A nanobody series against a Bacteroidota ribosomal subunit interface protein

The target, a ribosomal subunit interface protein from Bacteroidota or one domain of it, has the sequence: MQIYIHSVRFDAEKKLINFINKKMEKLIKFDDELISSDVFLRIENSTDKSNKLVEVKINSGFKELFASKKRETFEEAVDNVQEILIRLVKKNKQKKRST

The binder, a nanobody, starts from the sequence: DVQLVESGGGLVQPGGSLRLSCAASGFTFSDYVMGWFRQAPGKEREFIGAINFIGDITLYAVSVKGRFTISRDNSKNTLYLQMNSLRPEDTAVYYCAASDRGVFDQIFGADYWGQGTLVTVSS

Modelled complex:
């Protein structure tokens, strides 16, 4: 699966980029036909400490999958998004088999 | 008190266009992923598409891709659905939906739902 990481109006640290790549690559365990993922990292202007936004769009070859979370750190948001995407990828895999 | 109120439904001929609006209140609109669903008589509710917090990322069901456009105006707390090249099979009640989890699918669902607006595509 090809992974594209977009840090919107800031420079993401290499350690964060490596963390995201590792987390997104694990999705292949649940569907090895995933084509690509676009990961969008944003820092929101907010009075809330939870201002790190992670949005992920997956091209599964069948349909697009999307998950988004806002947390205090990018790492926490990525972990939460990955949990959601694992469930979506599993459900999408079942639908691909039945069509 | 959270409210999502759809409007703009009606009767339209095949090939026609219609624009739906969803007015939101009672929550911070810009913190929610917004989406559209529809339910035809005797069928399950169908996902149409979704739009992210900012409005620059959209996704669509295959059945409407290229014909429908989702947009939002966070300054007006309003979600839009532009429907073009309408077909009789687009006849349904259309629902606005909101989620703070950033996910729309049959497993998780939306946190808030509108009451719906009827769209009828018929000669």
């Amino acid at each position: 699966m090809q992974i594209y990481i977009h840090s919107v109006r800031f420079d993401a640290e290499k350690k964060l980029i490596n963390f995201i790549n590792k987390k997104m690559e694990k999705l292949i365990k649940f569907d090895d036909e995933l084509i690509s993922s676009d990961v969008f990292l944003r820092i929101e202007n907010s009075t809330d400490k939870s201002n790190k936004l992670v949005e992920v769009k997956i091209n599964s070859g069948f349909k697009e999958l999307f998950a988004s979370k806002k947390r205090e750190t990018f790492e926490e948001a990525v972990d939460n998004v990955q949990e959601i995407l694992i469930r979506l990828v599993k459900k999408n895999k079942q639908k691909k088999r039945s069509t | 008190d959270v409210q999502l109120v759809e409007s703009g439904g009606g009767l339209v001929q095949p090939g026609g266009s219609l624009r739906l609006s969803c007015a939101a209140s009672g929550f911070t609109f810009s913190d929610y992923v917004m989406g559209w669903f529809r339910q035809a008589p005797g069928k399950e509710r169908e996902f149409i598409g979704a739009i992210n917090f900012i409005g620059d990322i959209t996704l669509y069901a295959v059945s409407v891709k290229g014909r429908f456009t989702i947009s939002r105006d966070n300054s007006k707390n309003t979600l839009y659905l532009q429907m073009n090249s309408l077909r009789p099979e687009d006849t349904a009640v259309y629902y606005c939906a909101a989620s703070d989890r950033g996910v729309f699918d049959q497993i998780f669902g939306a946190d808030y739902w509108g009451q719906g607006t009827l769209v009828t595509v018929s000669s």

Residues are numbered sequentially along each chain, not by an antibody scheme. All structures and outcomes are predictions, untested by experiment.

The site spans a sheet and a neighbouring helix. On the target's sheet, F40 and F66 lie among the charged R42, E55, K57 and E64, while its helix presents I84 and L88 beside the basic R87 and K91. The starting binder covers the sheet with CDR1 and CDR2, gathering V33, N52, I57 and L59 around target F66. Its CDR3 pairs the backbone of G102 with that of target S68 and rests against the helix.

The first design, V33Y/L59F/R101H, ranks lower than the start. Binder V33 and L59 originally lie against target F66, while R101 in CDR3 only grazes the target. The variant cannot be placed reliably, so contacts do not explain the result. The start remains the working design.

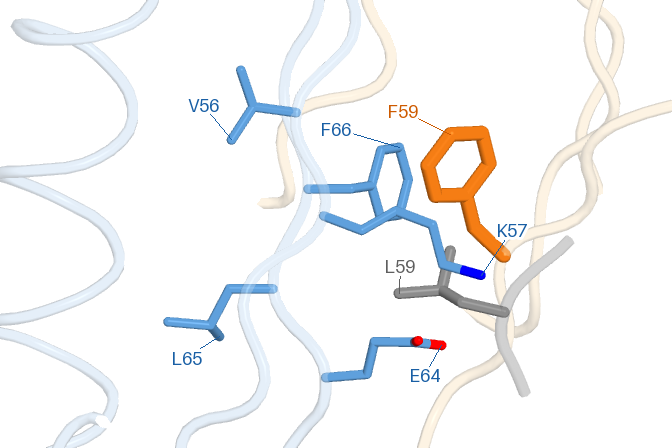
L59F beside target K57, E64, L65 and F66, with the old side chain in gray, the new one in orange and target residues in blue. The close-ups each come from a single predicted structure, whose polar contacts are dashed; the description keeps to bonds found in a majority of the models.

With V33Y/Q106E/I107D, computed binding goes up sharply. Y33 keeps the contact with target F66 and adds hydrogen bonds to E55 and S68, as suits a ring tipped with a hydroxyl. In CDR3, Q106 and I107 had merely touched target K91; now E106 forms salt bridges with target K63 and K95, and D107 with K91. Binder D105 also pairs with K91, and F104 meets target F66 through packing and a backbone hydrogen bond, although D31 loses its salt bridge to target K70. Matching acids to a basic patch probably helps, but the tyrosine's share cannot be separated. This becomes the working design.

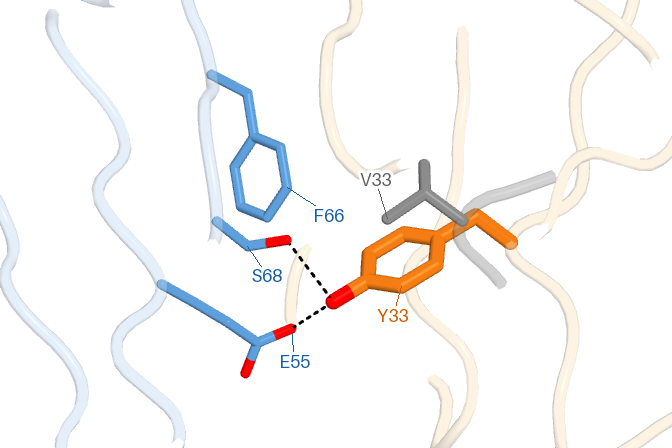
V33Y with target E55, F66 and S68.

L59F/D105S is predicted to impair binding severely. In CDR2, F59 retains target E64 and F66 but loses L65. S105 gives up the salt bridge to target K91 and only brushes L88, and binder F104 separates from target F66. Either the missing charge or the bulkier ring could be responsible.

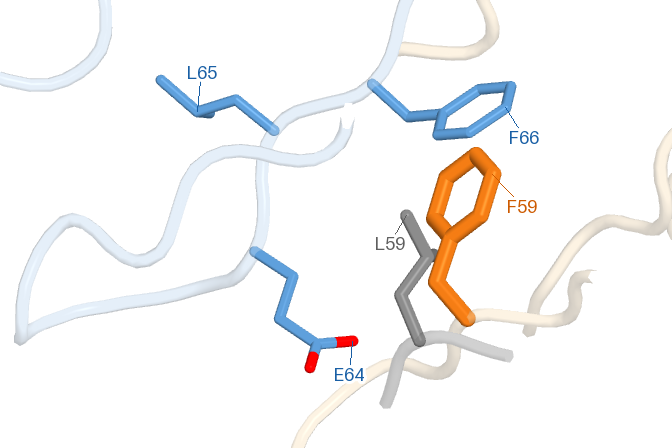
L59F with target E64, L65 and F66.

The modelled interaction gets much weaker with I57L/E106P, and no dependable complex emerges. In the working design, I57 sits against target F40, E55 and F66, and E106 pairs with target K63 and K95. Leucine branches differently, while proline removes a charge and constrains the loop, so both regions may suffer.

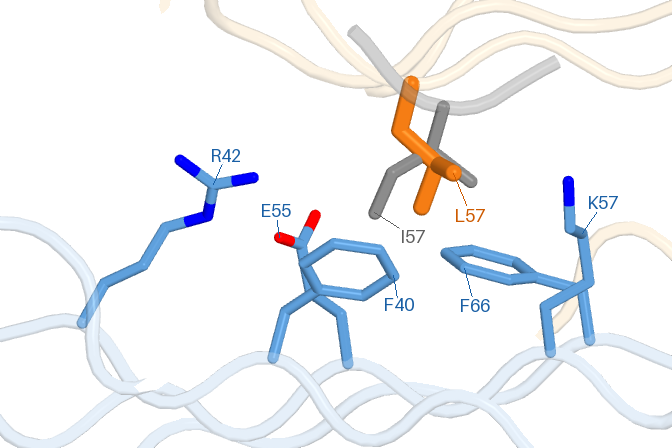
I57L among target F40, R42, E55, K57 and F66.

I57R/L59F ranks far lower than the working design. Both original side chains help cover target F66. The new arrangement is uncertain, but arginine would bring positive charge to a largely nonpolar contact near target R42 and K57.

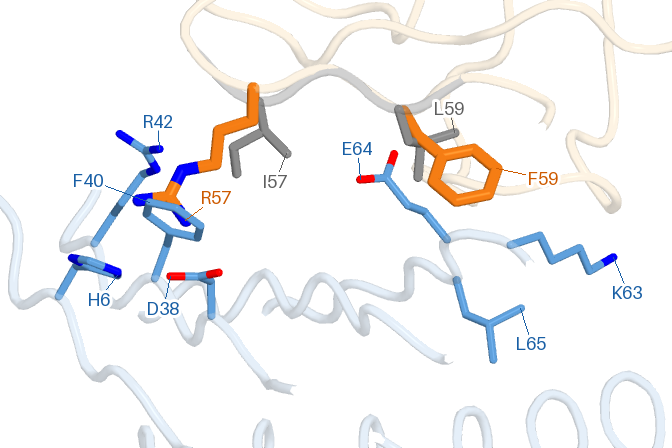
I57R/L59F laid onto the working design's pose, near target F40, R42, E64 and L65.

For F53V/D105S/E106R, computed binding goes down steeply. The changes remove the CDR2 ring that touches target L53, the acid paired with target K91, and the acid paired with target K63 and K95. Repulsion between R106 and those lysines is plausible, though there is no trustworthy structure to show it.

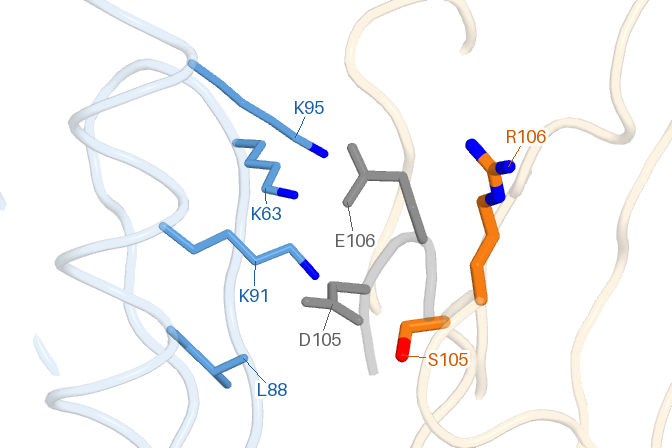
D105S/E106R laid onto the working design's pose, with target K63, L88, K91 and K95.

N52Y/E106D is predicted to be very harmful, and its binding geometry is unresolved. Tyrosine may be too large where N52 in CDR2 hydrogen-bonds to target E55. Aspartate keeps the charge of E106 but has less reach toward target K63 and K95.

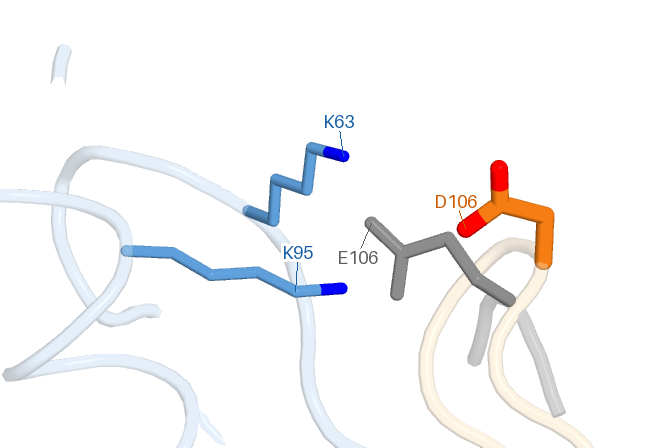
E106D with target K63 and K95.

T58W/F104H/D105Q makes the modelled interaction far weaker, leaving no reliable placement. Binder T58 and F104 use their backbones to bond with target K57 and F66, respectively, and new side chains could disturb those bonds indirectly. Histidine also offers F66 a more polar partner, and glutamine cannot keep the salt bridge to target K91.

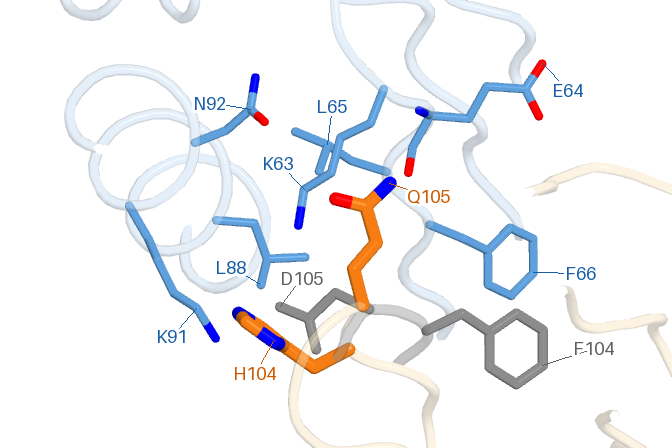
F104H/D105Q laid onto the working design's pose, near target F66, L88 and K91.

The design carrying N52Y/F104W ranks much lower. Both changes add bulk, one at the hydrogen bond to target E55 and the other against target F66. Crowding is a reasonable guess, but the new contacts cannot be established.

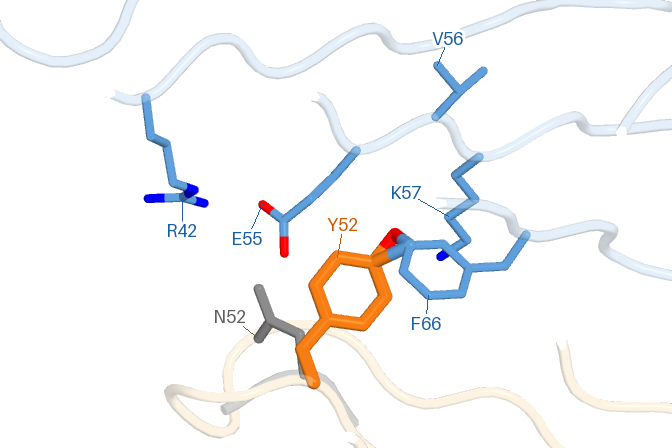
N52Y with target R42, E55, K57 and F66.

Computed binding falls a long way with T58W/E106Q, which has no well-defined position on the target. A large ring replaces the threonine beside target K57, and a neutral amide replaces the acid facing target K63 and K95. Since glutamine is about the size of glutamate, any cost at 106 probably comes from charge.

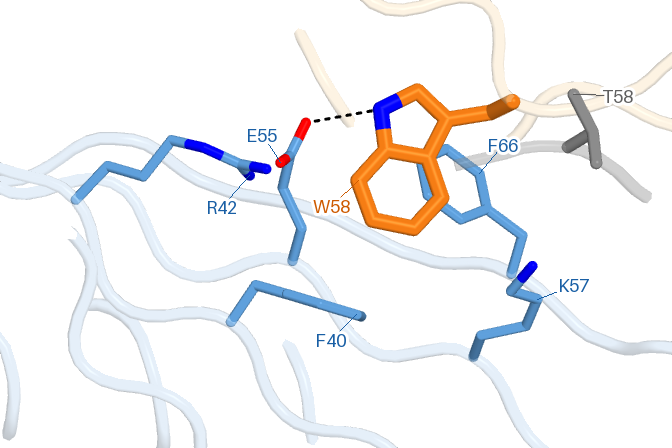
T58W near target F40, E55, K57 and F66.

F53H/I54V/L59I, all in CDR2, is predicted to improve binding. H53 exchanges nonpolar contact with target L53 for a hydrogen bond to E44 in a target loop. The shorter V54 largely withdraws from target R42, while I59 keeps target E64 and F66 and touches K57 in place of L65. The new polar bond or the altered fit at 59 may account for the gain. All three changes enter the working design.

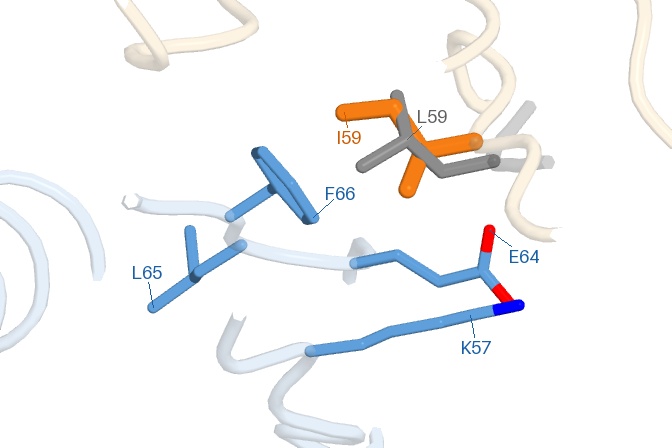
L59I with target K57, E64, L65 and F66.

Against this design, I57L/I59F ranks far lower. Both residues keep the same target partners, so their own contacts do not explain the drop. Elsewhere, binder F104 loses its hold on target F66 and V103 settles against target A67 and I84, suggesting that reshaping CDR2 shifts CDR3.

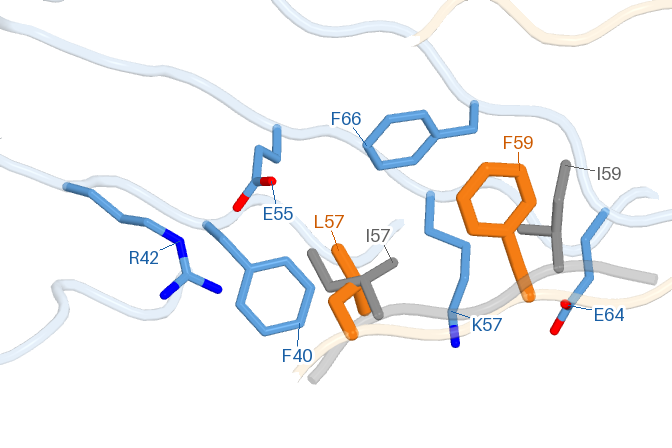
I57L/I59F with target F40, E55, K57, E64 and F66.

I57L/I59F/A110P is predicted to be strongly harmful. Position 110 in CDR3 makes no lasting target contact as alanine or proline, and the proline does not rescue the other two changes. F59 loses touch with target K57, and the backbone bonds from binder T58 and G102 to target K57 and S68 disappear, which suggests poorer seating on the sheet.

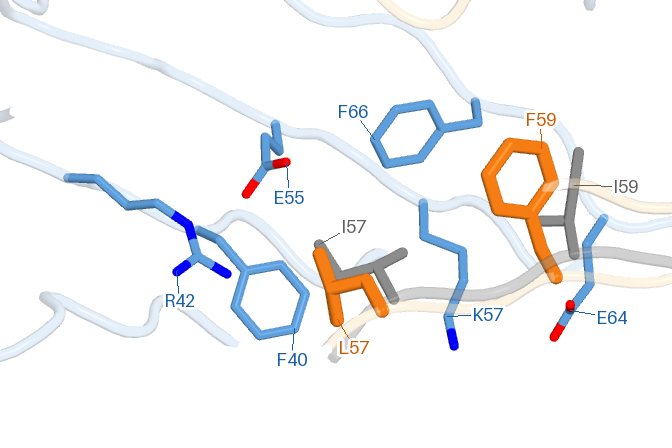
I57L/I59F among target F40, R42, K57, E64 and F66.

With N52Y/F104W/E106Q, the modelled interaction becomes much weaker. The binder's partners for target E55 and F66 both grow, and an acid facing the lysine patch is neutralized. Crowding and lost attraction could both contribute, but the structure is too uncertain to tell.

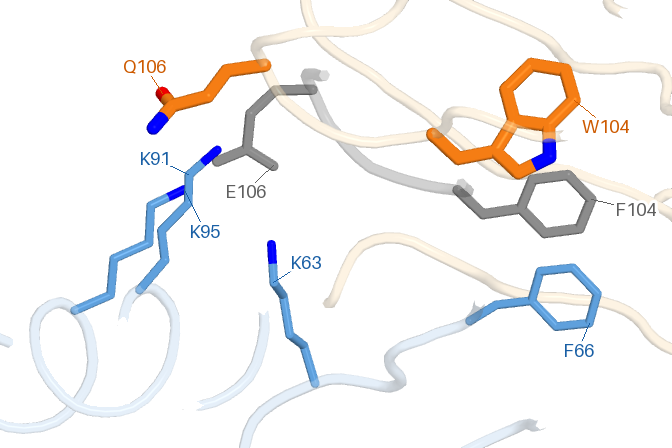
F104W/E106Q laid onto the working design's pose, with target K63, F66, K91 and K95.

I59V/D107E sends computed binding up. V59 touches only target E64, giving up K57 and F66. E107 keeps the salt bridge to target K91 and also reaches R87, presumably through its extra methylene. That reach may outweigh the reduced packing and the loss of backbone bonds from binder Y60 and F104 to target E64 and F66. Both changes are carried into the working design.

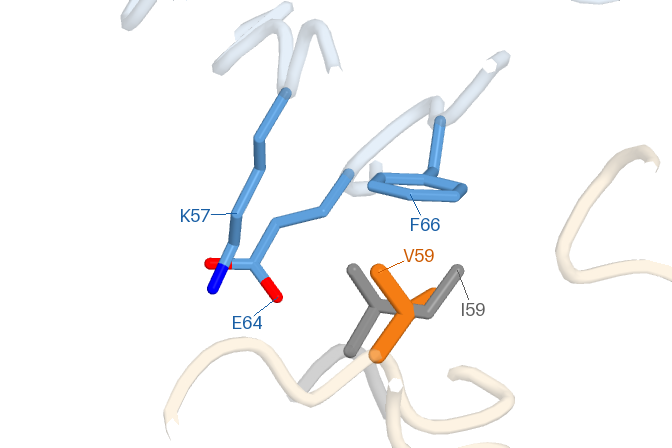
I59V with target K57, E64 and F66.

I57V/R101Q/F104R is predicted to impair binding greatly. V57 holds target F40 and F66 but no longer reaches E55, and R104 only skims F66, where phenylalanine had packed. Binder E107 also loses target R87. Q101 removes a positive charge near target K70, but any relief appears too small to compensate.

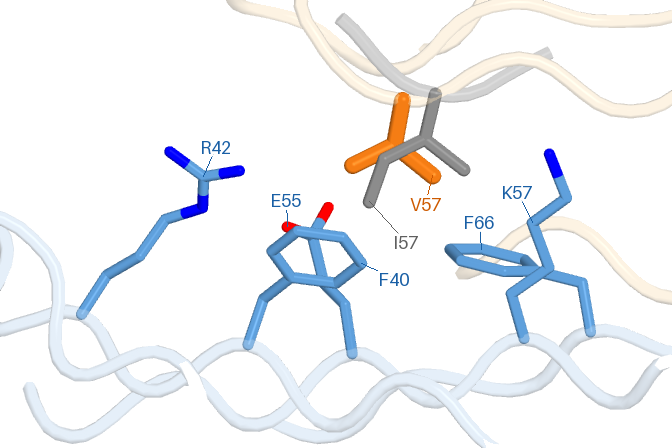
I57V with target F40, R42, E55, K57 and F66.

A large fall in computed binding follows F104P/D105S. Neither new residue engages the target steadily, so the ring contact with target F66 and the aspartate's bridge to K91 are gone. Binder E106 loses target K91 and K95, and V103 leaves target L88, suggesting a disturbance along CDR3.

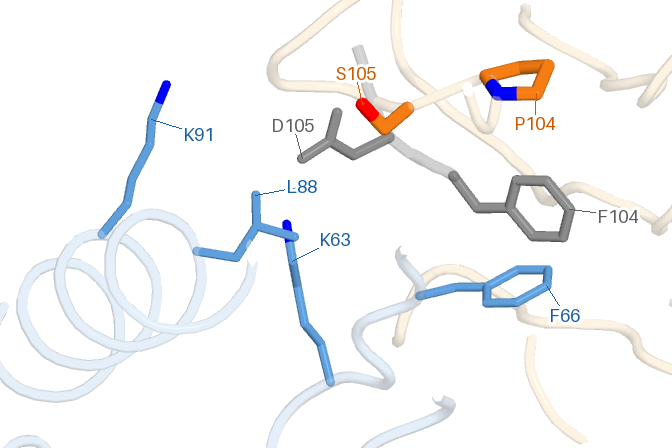
F104P/D105S with target K63, F66, L88 and K91.

G102S/F104P ranks much lower than the working design. S102 lacks the glycine's backbone bond to target S68, P104 does not hold target F66, and binder D105 and E106 both part from target K91. Replacing a flexible glycine and adding a rigid proline may prevent the loop from following the surface.

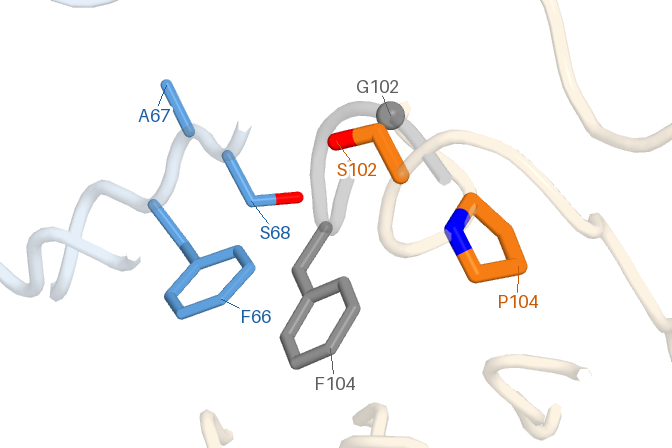
G102S/F104P with target F66, A67 and S68.

Y33M/G102H leaves the modelled interaction far weaker. M33 still contacts target F66 but has no hydroxyl to bond with E55 and S68. H102 preserves the backbone bond to target S68, so that bond does not strictly require glycine. Binder E106 and E107 lose target K91 and R87, respectively, so a shifted CDR3 may add to the cost.

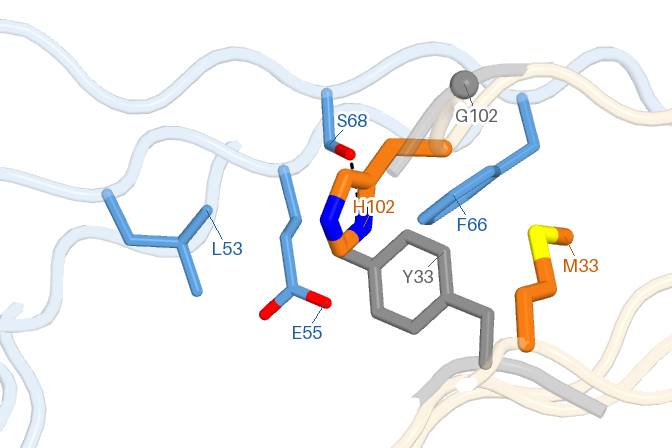
Y33M/G102H with target L53, E55, F66 and S68.

The best design overall carries V33Y/F53H/I54V/L59V/Q106E/I107E. It ranks far higher than the start, and its interface is predicted with confidence.

Its sequence is: DVQLVESGGGLVQPGGSLRLSCAASGFTFSDYYMGWFRQAPGKEREFIGAINHVGDITVYAVSVKGRFTISRDNSKNTLYLQMNSLRPEDTAVYYCAASDRGVFDEEFGADYWGQGTLVTVSS

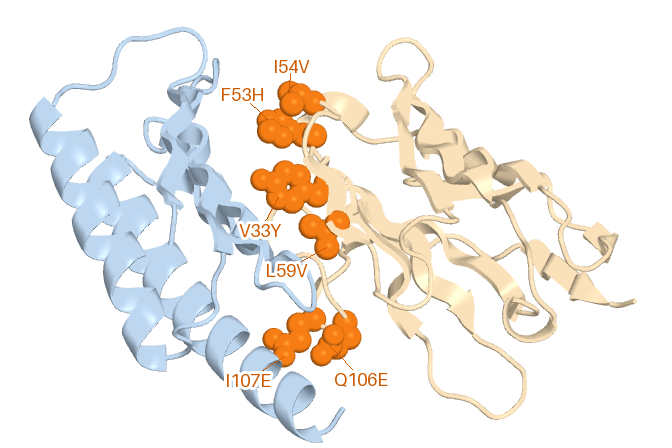
The whole final complex, with the target in pale blue, the binder in pale orange and the side chains that differ from the start as orange spheres.

The predictions favor a binder that surrounds target F66 with well-fitted side chains and presents acids to the basic helix, although changes made in groups leave individual contributions uncertain. On the sheet, this means tyrosine at binder position 33 to combine packing with hydrogen bonds, isoleucine at 57, a compact aliphatic residue at 59 and phenylalanine at 104. Around them, binder N52, H53 and D56 supply polar partners for target E55, E44 and R42, while the backbones of T58 and G102 bond to target K57 and S68. At the helix, binder V103 covers target L88, and D105, E106 and E107 meet the cluster of target R87, K91 and K95. The predictions disfavor designs that put aromatic bulk at binder positions 52, 58 or 59, replace I57, G102 or F104, introduce proline at 104 or 106, or neutralize or reverse the charges at 105 and 106.